The nanobody covered a patch of a pentapeptide repeat-containing protein from unclassified Synechococcales, where a helical stretch met loops bearing exposed tryptophans.

Target: MRASHPLQERKLQERIVTFLQQYASGTRVFTRVVMRNNQPVVSGPDLQGANLSGTDLEDIVLNGANLPQTNFSWANLQGADLCETNLASGNFWHAKLGQAKLKGAKLGAAFLVGADLTGAQLAGADLSYANLKDAILNGTDLDGAILTQAVMPDGSLHD

Starting nanobody: QVKLEESGGGLVQAGGSLRLSCAASERSFEYYAMAWFRQAPGAEREFVAVIGPLSGSAYYADSVKGRFTISRDNAKVTVYLQMNNLKREDTAVYFCAVLLRGFNPGGGGPEGYWGQGTQVTVSS

Predicted complex (target, then binder):
């Protein structure tokens, strides 16, 4: 799904730059609830599919954001609030997610190989078809998480 | 037009140290991951280290972890590789790269801009 138009790639990169500059300036909360057609929806950064690999985003608040297919490989997301965030098909290869809040996060088909999820809160998260090979789950809360067909840290497949 | 200029290579005895530098011609590169790769004669180019945008995270190949340190100076748009306790197997041409799309060390060379390389030769 990546026949990207050059103008679209430039515009996405511009949004990435703005986002990172805001974080570097001290901003931590990037989502807010707004009303659209009398329904509460989360307004968050327009970064679907963005390359955020290796970024330092410790303690960022992205709860409820729509970030499918976003690349967070080897990023620092320690302590991040990603509750209810759409992270489907995201790349978290060797990401640092220690103590991250991921309650109800959508991580279907996410690539979490080697991710450090120590003490992360994943209650009710959807990890169906996720690849957790070699992920670190020490003290990780998986109560009620959906693990259908996930590859577990030891390489076994979860029913 | 886009230029990455490596420097700091040379001949060094085993156990010694070198510091490589890579200066980028485009200020916008501070918003991209920058990496070092190396290529020994007759071998494929292999990943060494990567550092994320701005004050981003670092990640290292297992073969250099603990001996090499990647860092960046965003004011100079320059990435560094401090190489300590050098071994004969570290002999290679070292390439600086700006990574335009994600990084996956198992998938071959990443898409990006590459420098011309600087030779590091470790004598026994």
């Amino acid at each position: 799904m990546r026949a990207s138009h050059p103008l679209q790639e430039r515009k996405l990169q511009e949004r990435i730059v703005t986002f990172l500059q805001q974080y570097a300036s001290g901003t931590r909360v990037f989502t807010r609830v707004v009303m659209r057609n009398n329904q509460p929806v989360v307004s968050g950064p327009d970064l679907q599919g963005a390359n955020l690999s290796g970024t330092d985003l410790e303690d960022i608040v992205l709860n409820g954001a729509n970030l499918p297919q976003t690349n967070f490989s080897w990023a620092n997301l320690q302590g991040a609030d990603l509750c209810e965030t759409n992270l489907a098909s995201g790349n978290f290869w060797h990401a640092k997610l220690g103590q991250a809040k991921l309650k109800g996060a959508k991580l279907g088909a996410a690539f979490l190989v080697g991710a450090d999820l120590t003490g992360a809160q994943l209650a009710g998260a959807d990890l169906s078809y996720a690849n957790l090979k070699d992920a670190i789950l020490n003290g990780t809360d998986l109560d009620g998480a959906i693990l259908t067909q996930a590859v577990m840290p030891d390489g076994s497949l979860h029913d | 037009q886009v230029k990455l200029e490596e420097s700091g290579g040379g001949l060094v005895q085993a156990g010694g140290s070198l510091r490589l530098s890579c200066a980028a011609s485009e200020r916008s590169f501070e918003y991209y991951a920058m990496a070092w790769f190396r290529q020994a004669p007759g071998a494929e180019r292999e990943f060494v280290a990567v550092i994320g945008p701005l004050s981003g995270s670092a990640y290292y190949a297992d073969s250099v972890k603990g001996r090499f340190t990647i860092s960046r100076d965003n004011a100079k748009v320059t990435v560094y590789l401090q190489m300590n306790n050098l071994k004969r197997e570290d002999t290679a041409v070292y390439f600086c790269a700006v990574l335009l799309r994600g990084f996956n060390p198992g998938g071959g060379g990443p898409e990006g801009y590459w420098g011309q390389g600087t030779q590091v030769t470790v004598s026994s």

All structures were computer models, and effects on binding were predicted from them rather than measured. Numbering runs sequentially along each chain, without an antibody scheme.

Initially, the binder's CDR1 loop touched the target's helical Gln13, Val17 and Gln21, CDR2 lay across Leu20, Gly54 and Trp74, and CDR3 reached Glu9, Trp74 and Trp93.

## Candidate 1: position 101

Binder arginine 101, which formed a salt bridge with target Glu9 but sat near the like-charged Arg2, was mutated to proline. This was expected to reduce affinity sharply, and the nanobody could not be placed reliably. Proline removes the charge and restricts the backbone; either might have mattered.

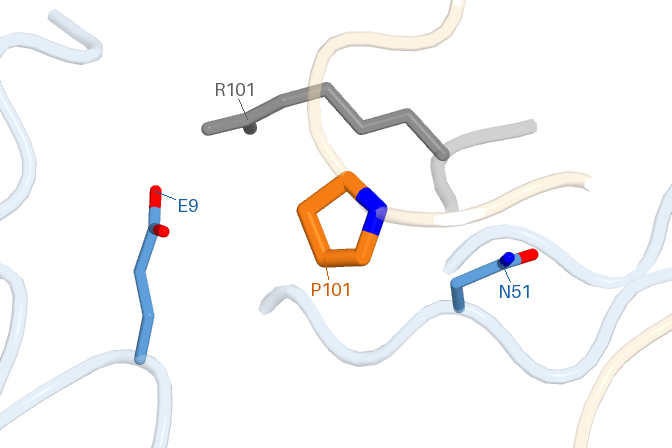
Arginine 101 to proline, overlaid on the earlier pose, with the old side chain gray, the new one orange, and target Glu9 and Asn51 blue. Only one of the repeated predictions is pictured each time, with dashes for its possible hydrogen bonds; the discussion ignores those that don't recur across predictions.

## Candidate 2: positions 100 and 105

Leucine 100, which grazed target Asn51, went to glutamine, and proline 105, which rested on target Trp93, to glycine. Together they were expected to reduce affinity. No dependable binding arrangement emerged, perhaps because CDR3 became more flexible and less hydrophobic.

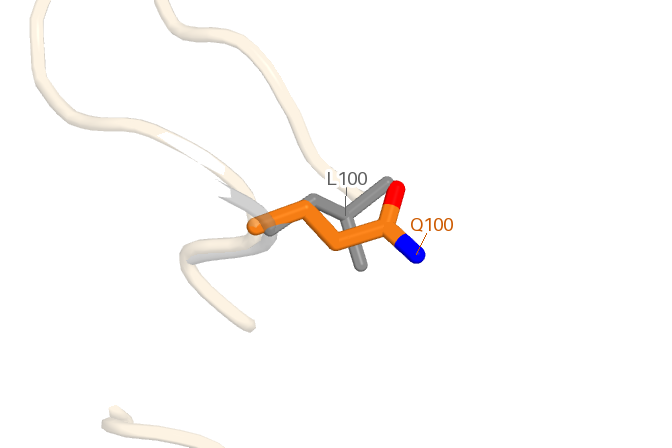
Leucine 100 to glutamine, overlaid on the earlier pose.

## Candidate 3: positions 32, 52 and 101

Tyrosine 32 to serine, glycine 52 to asparagine and arginine 101 to aspartate came together. On the target, the tyrosine touched Gln13, the glycine skimmed Gly54 and Trp74, and the arginine paired with Glu9. A large reduction in affinity was expected, with the binder's placement uncertain. Aspartate could have repelled Glu9, although its effect was not isolated.

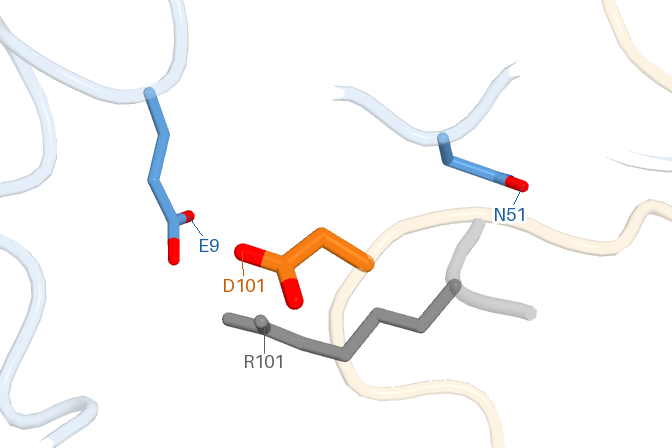
Arginine 101 to aspartate, overlaid on the earlier pose, with target Glu9 and Asn51.

## Candidate 4: position 59

Tyrosine 59, nestled against target Trp74, Trp93 and His94, changed to phenylalanine. Affinity was expected to stay about the same, so the starting design remained the current lead. Phenylalanine kept those contacts, suggesting that the hydroxyl was dispensable.

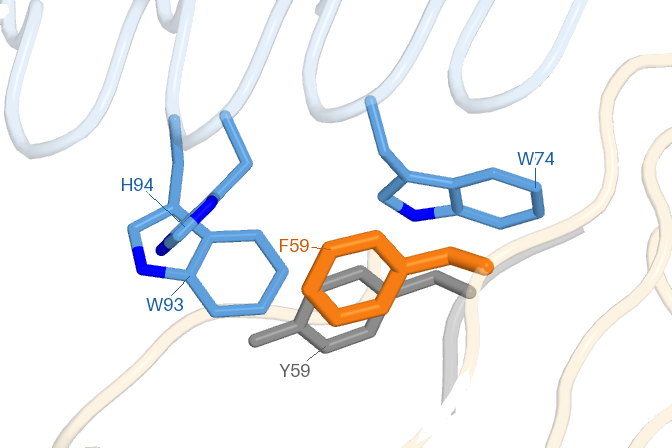
Tyrosine 59 to phenylalanine, with target Trp74, Trp93 and His94.

## Candidate 5: position 32

Mutating tyrosine 32 to threonine replaced the ring lying against target Gln13. Predicted affinity hardly moved, and the mutation was left behind. Threonine made no lasting target contact, while binder Ser57 gained packing against target Gly54. The ring apparently contributed little, or its loss was offset.

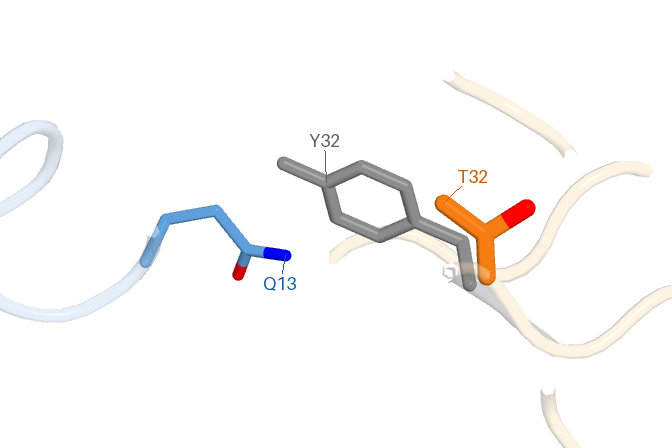
Tyrosine 32 to threonine, with target Gln13.

## Candidate 6: positions 55, 57 and 104

This candidate combined serine 55 to arginine, serine 57 to valine and asparagine 104 to threonine. Ser55 brushed target Asp56, Ser57 touched target Trp74 and shared a backbone hydrogen bond with Gly54, and Asn104 had no regular partner. The set was expected to enhance affinity and became the current lead.

Val57 kept the backbone bond and fitted against target Gly54, Asp56 and Asn76. Thr104 hydrogen-bonded to target Asn91 and met Trp93, while binder Phe103 lost its packing against both tryptophans. Arg55 still only brushed Asp56. The compact, branched valine and threonine plausibly filled the surface better, but no mutation could be credited alone.

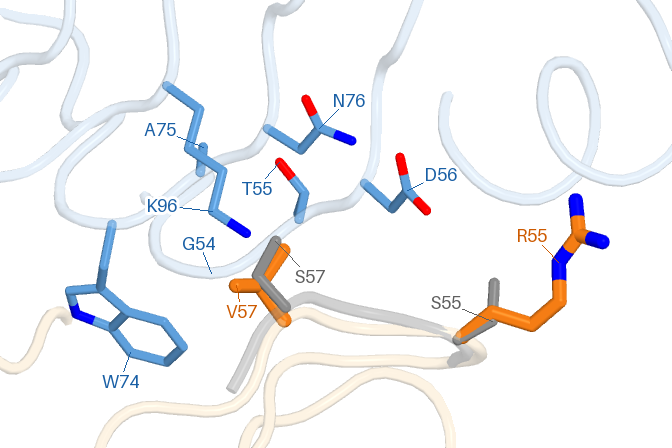
Serine 57 to valine and serine 55 to arginine, with target Gly54, Asp56, Trp74 and Asn76.

## Candidate 7: positions 59 and 107

Tyrosine 59 to phenylalanine, at the target's Trp74, Trp93 and His94 cluster, was paired with glycine 107 to serine, a site without steady contact. With affinity expected to be enhanced, both joined the current lead. Neither position changed partners, so the contacts did not explain the gain. Phenylalanine alone had been neutral, but in a different background.

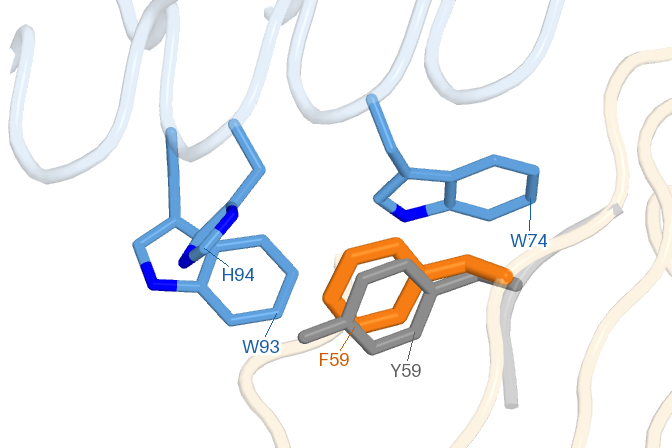
Tyrosine 59 to phenylalanine beside target Trp74, Trp93 and His94.

## Candidate 8: positions 31, 59 and 103

Tyrosine 31 went to leucine, phenylalanine 59 to tyrosine and phenylalanine 103 to glutamine. Tyr31 lay against target Val17 and hydrogen-bonded to Gln21, Phe59 occupied the aromatic cluster, and Phe103 grazed target Asn71, Ser73 and Trp74. The trio was expected to reduce affinity greatly and gave no trustworthy complex. Leucine's inability to supply Tyr31's hydrogen bond was one possible cause.

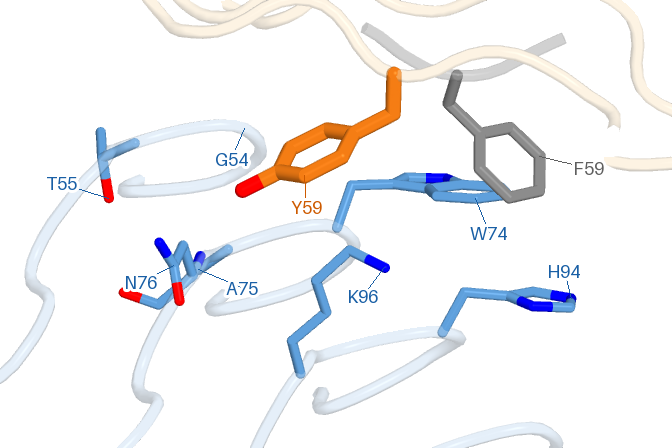
Phenylalanine 59 to tyrosine, with target Trp74, Asn76 and His94.

## Candidate 9: position 32

Tyrosine 32, still against target Gln13, was changed to phenylalanine. Essentially unchanged affinity was expected, and the current lead stood. The new ring held the same contact, so the hydroxyl probably added little.

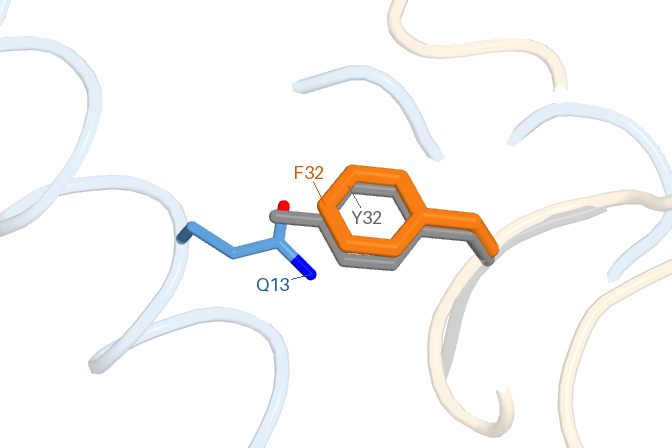
Tyrosine 32 to phenylalanine, with target Gln13.

## Candidate 10: position 59

Phenylalanine 59 to glutamine altered the residue touching target Trp74, Trp93 and His94. This single mutation was expected to reduce affinity severely. Glutamine retained only Trp74, and binder Val57 lost contact with target Asp56. A flexible polar chain apparently could not cover the cluster as a flat ring did.

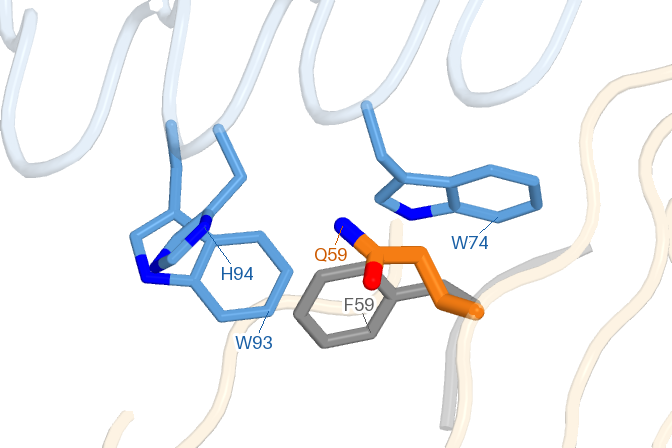
Phenylalanine 59 to glutamine, with target Trp74, Trp93 and His94.

## Candidate 11: positions 33, 53 and 101

Next came alanine 33 to tryptophan, proline 53 to tyrosine and arginine 101 to asparagine. On the target, the alanine met Trp74, the proline Leu20 and Thr55, and the arginine Glu9. Expected affinity was much reduced, and no convincing fit was found. Bulky rings may have crowded the interface, compounding the loss of charge.

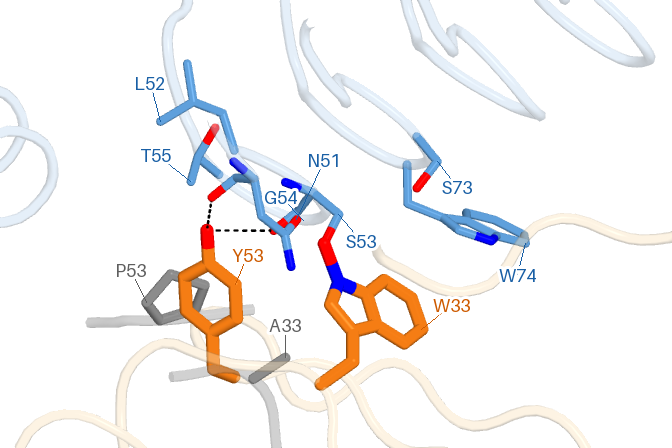
Proline 53 to tyrosine and alanine 33 to tryptophan, with target Ser53, Thr55 and Trp74.

## Candidate 12: positions 32, 57 and 101

Tyrosine 32, beside target Gln13, changed to aspartate; valine 57, against target Gly54, Asp56 and Asn76, to alanine; and arginine 101, paired with target Glu9, to histidine. These mutations were expected to reduce affinity. Asp32 lost contact, Ala57 kept only the backbone bond, His101 merely skimmed target Asn51, and binder Pro53 left target Leu20. Thinner packing and the missing salt bridge were both plausible causes.

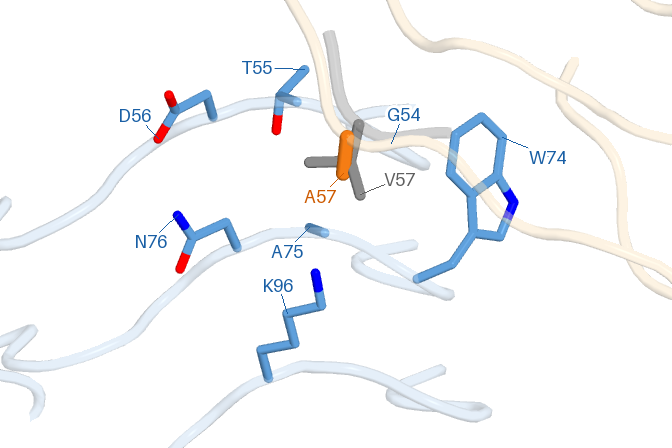
Valine 57 to alanine, with target Gly54, Asp56 and Asn76.

## Candidate 13: position 100

Leucine 100, in glancing contact with target Asn51, was mutated to tryptophan. Reduced affinity was expected, even though the new ring reached target His5. Its bulk may have been awkward for CDR3, but the contacts offered no clear explanation.

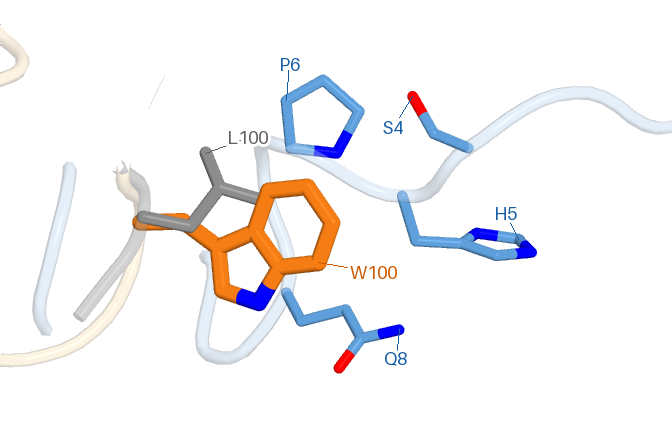
Leucine 100 to tryptophan, with target Ser4, His5, Pro6 and Gln8.

## Candidate 14: positions 52 and 105

Glycine 52 to asparagine accompanied proline 105 to leucine. The glycine lightly touched target Gly54 and Trp74, and the proline leaned on Trp93. The pair was expected to reduce affinity steeply, leaving the binding geometry unresolved. Position 52 may have lacked room for a side chain, or CDR3 may have needed proline's rigidity.

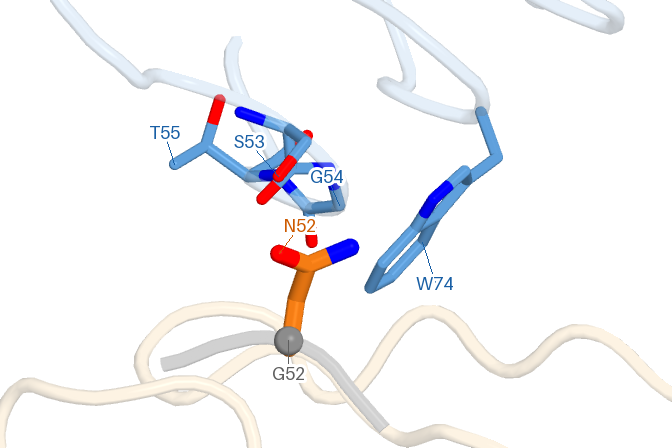
Glycine 52 to asparagine, overlaid on the earlier pose, with target Gly54 and Trp74.

## Candidate 15: position 109

Glycine 109, a CDR3 residue with no consistent target contact, changed to asparagine. The mutation was expected to enhance affinity and entered the current lead. Asparagine found no steady partner either, so any benefit was presumably indirect, perhaps through loop shape.

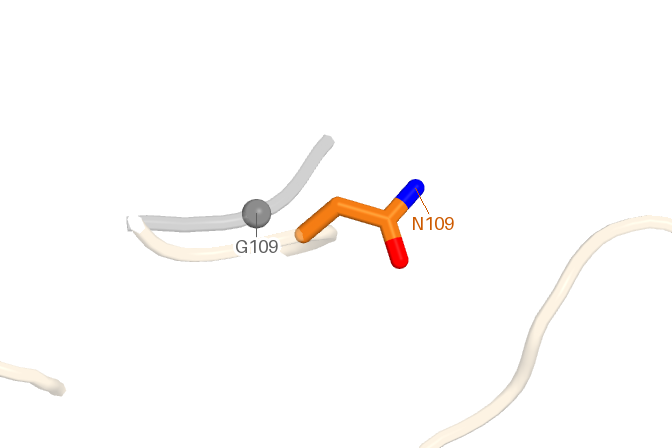
Glycine 109 to asparagine in the binder.

## Candidate 16: positions 54 and 57

Leucine 54, against target Leu20, went to glycine, and valine 57, against target Gly54, Asp56 and Asn76, to serine. This was expected to reduce affinity substantially. Binder Gly54 lost contact, while Ser57 kept its backbone bond and packing with target Gly54 and hydrogen-bonded to Asn76's backbone. Binder Tyr31 gained contact with target Leu20 but lost its Gln21 hydrogen bond. The new interactions probably could not replace the lost nonpolar packing.

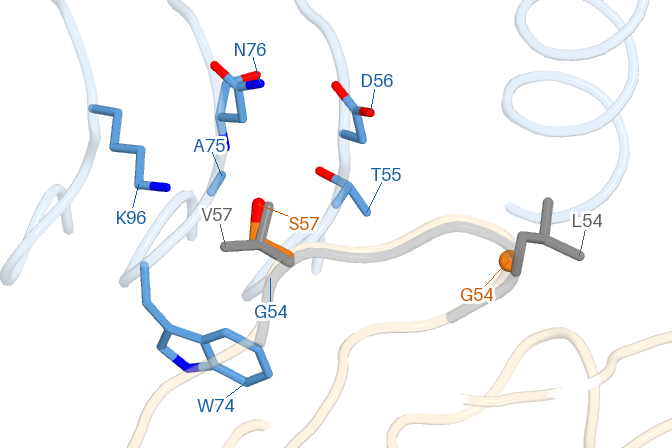
Valine 57 to serine and leucine 54 to glycine, with target Gly54, Asp56 and Asn76.

## What the target wanted

Candidate 15 was best overall: QVKLEESGGGLVQAGGSLRLSCAASERSFEYYAMAWFRQAPGAEREFVAVIGPLRGVAFYADSVKGRFTISRDNAKVTVYLQMNNLKREDTAVYFCAVLLRGFTPGSGNPEGYWGQGTQVTVSS

Carrying Arg55, Val57, Phe59, Thr104, Ser107 and Asn109, it was expected to have greatly enhanced affinity over the start, although its modelled interface was only moderately confident.

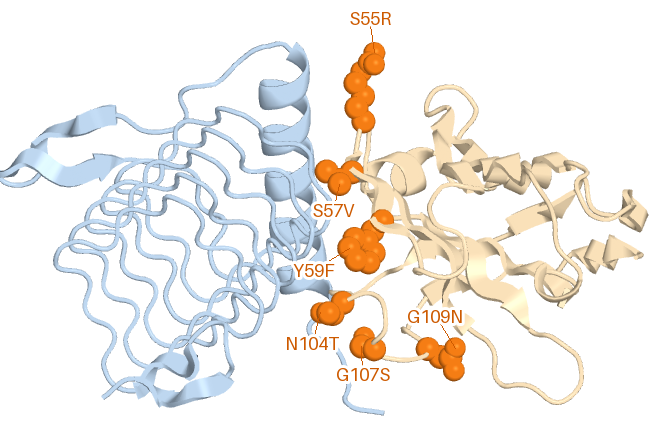
The final complex, with the target pale blue, the binder pale orange, and side chains differing from the start as orange spheres.

The predictions favored an aromatic ring at binder position 59 against target Trp74, Trp93 and His94, supported by compact binder residues: Ala33 and Val50 at Trp74, and Thr104 and Pro105 at Trp93. Valine appeared to suit position 57, adding packing to a backbone bond with target Gly54. Along the target's helical surface, the favored design kept hydrogen-bonding Tyr31 at Gln21, nonpolar Pro53 and Leu54 at Leu20, and positive Arg101 at Glu9. Many of these preferences rested on combined mutations or contacts alone.

Binder position 32 tolerated threonine or phenylalanine, and the noncontacting position 109 offered a predicted gain. The models argued against losing the ring at 59, replacing Arg101 or putting tryptophan at 100 and, less directly, against enlarging 33, 52 and 53 or trimming 54 and 57.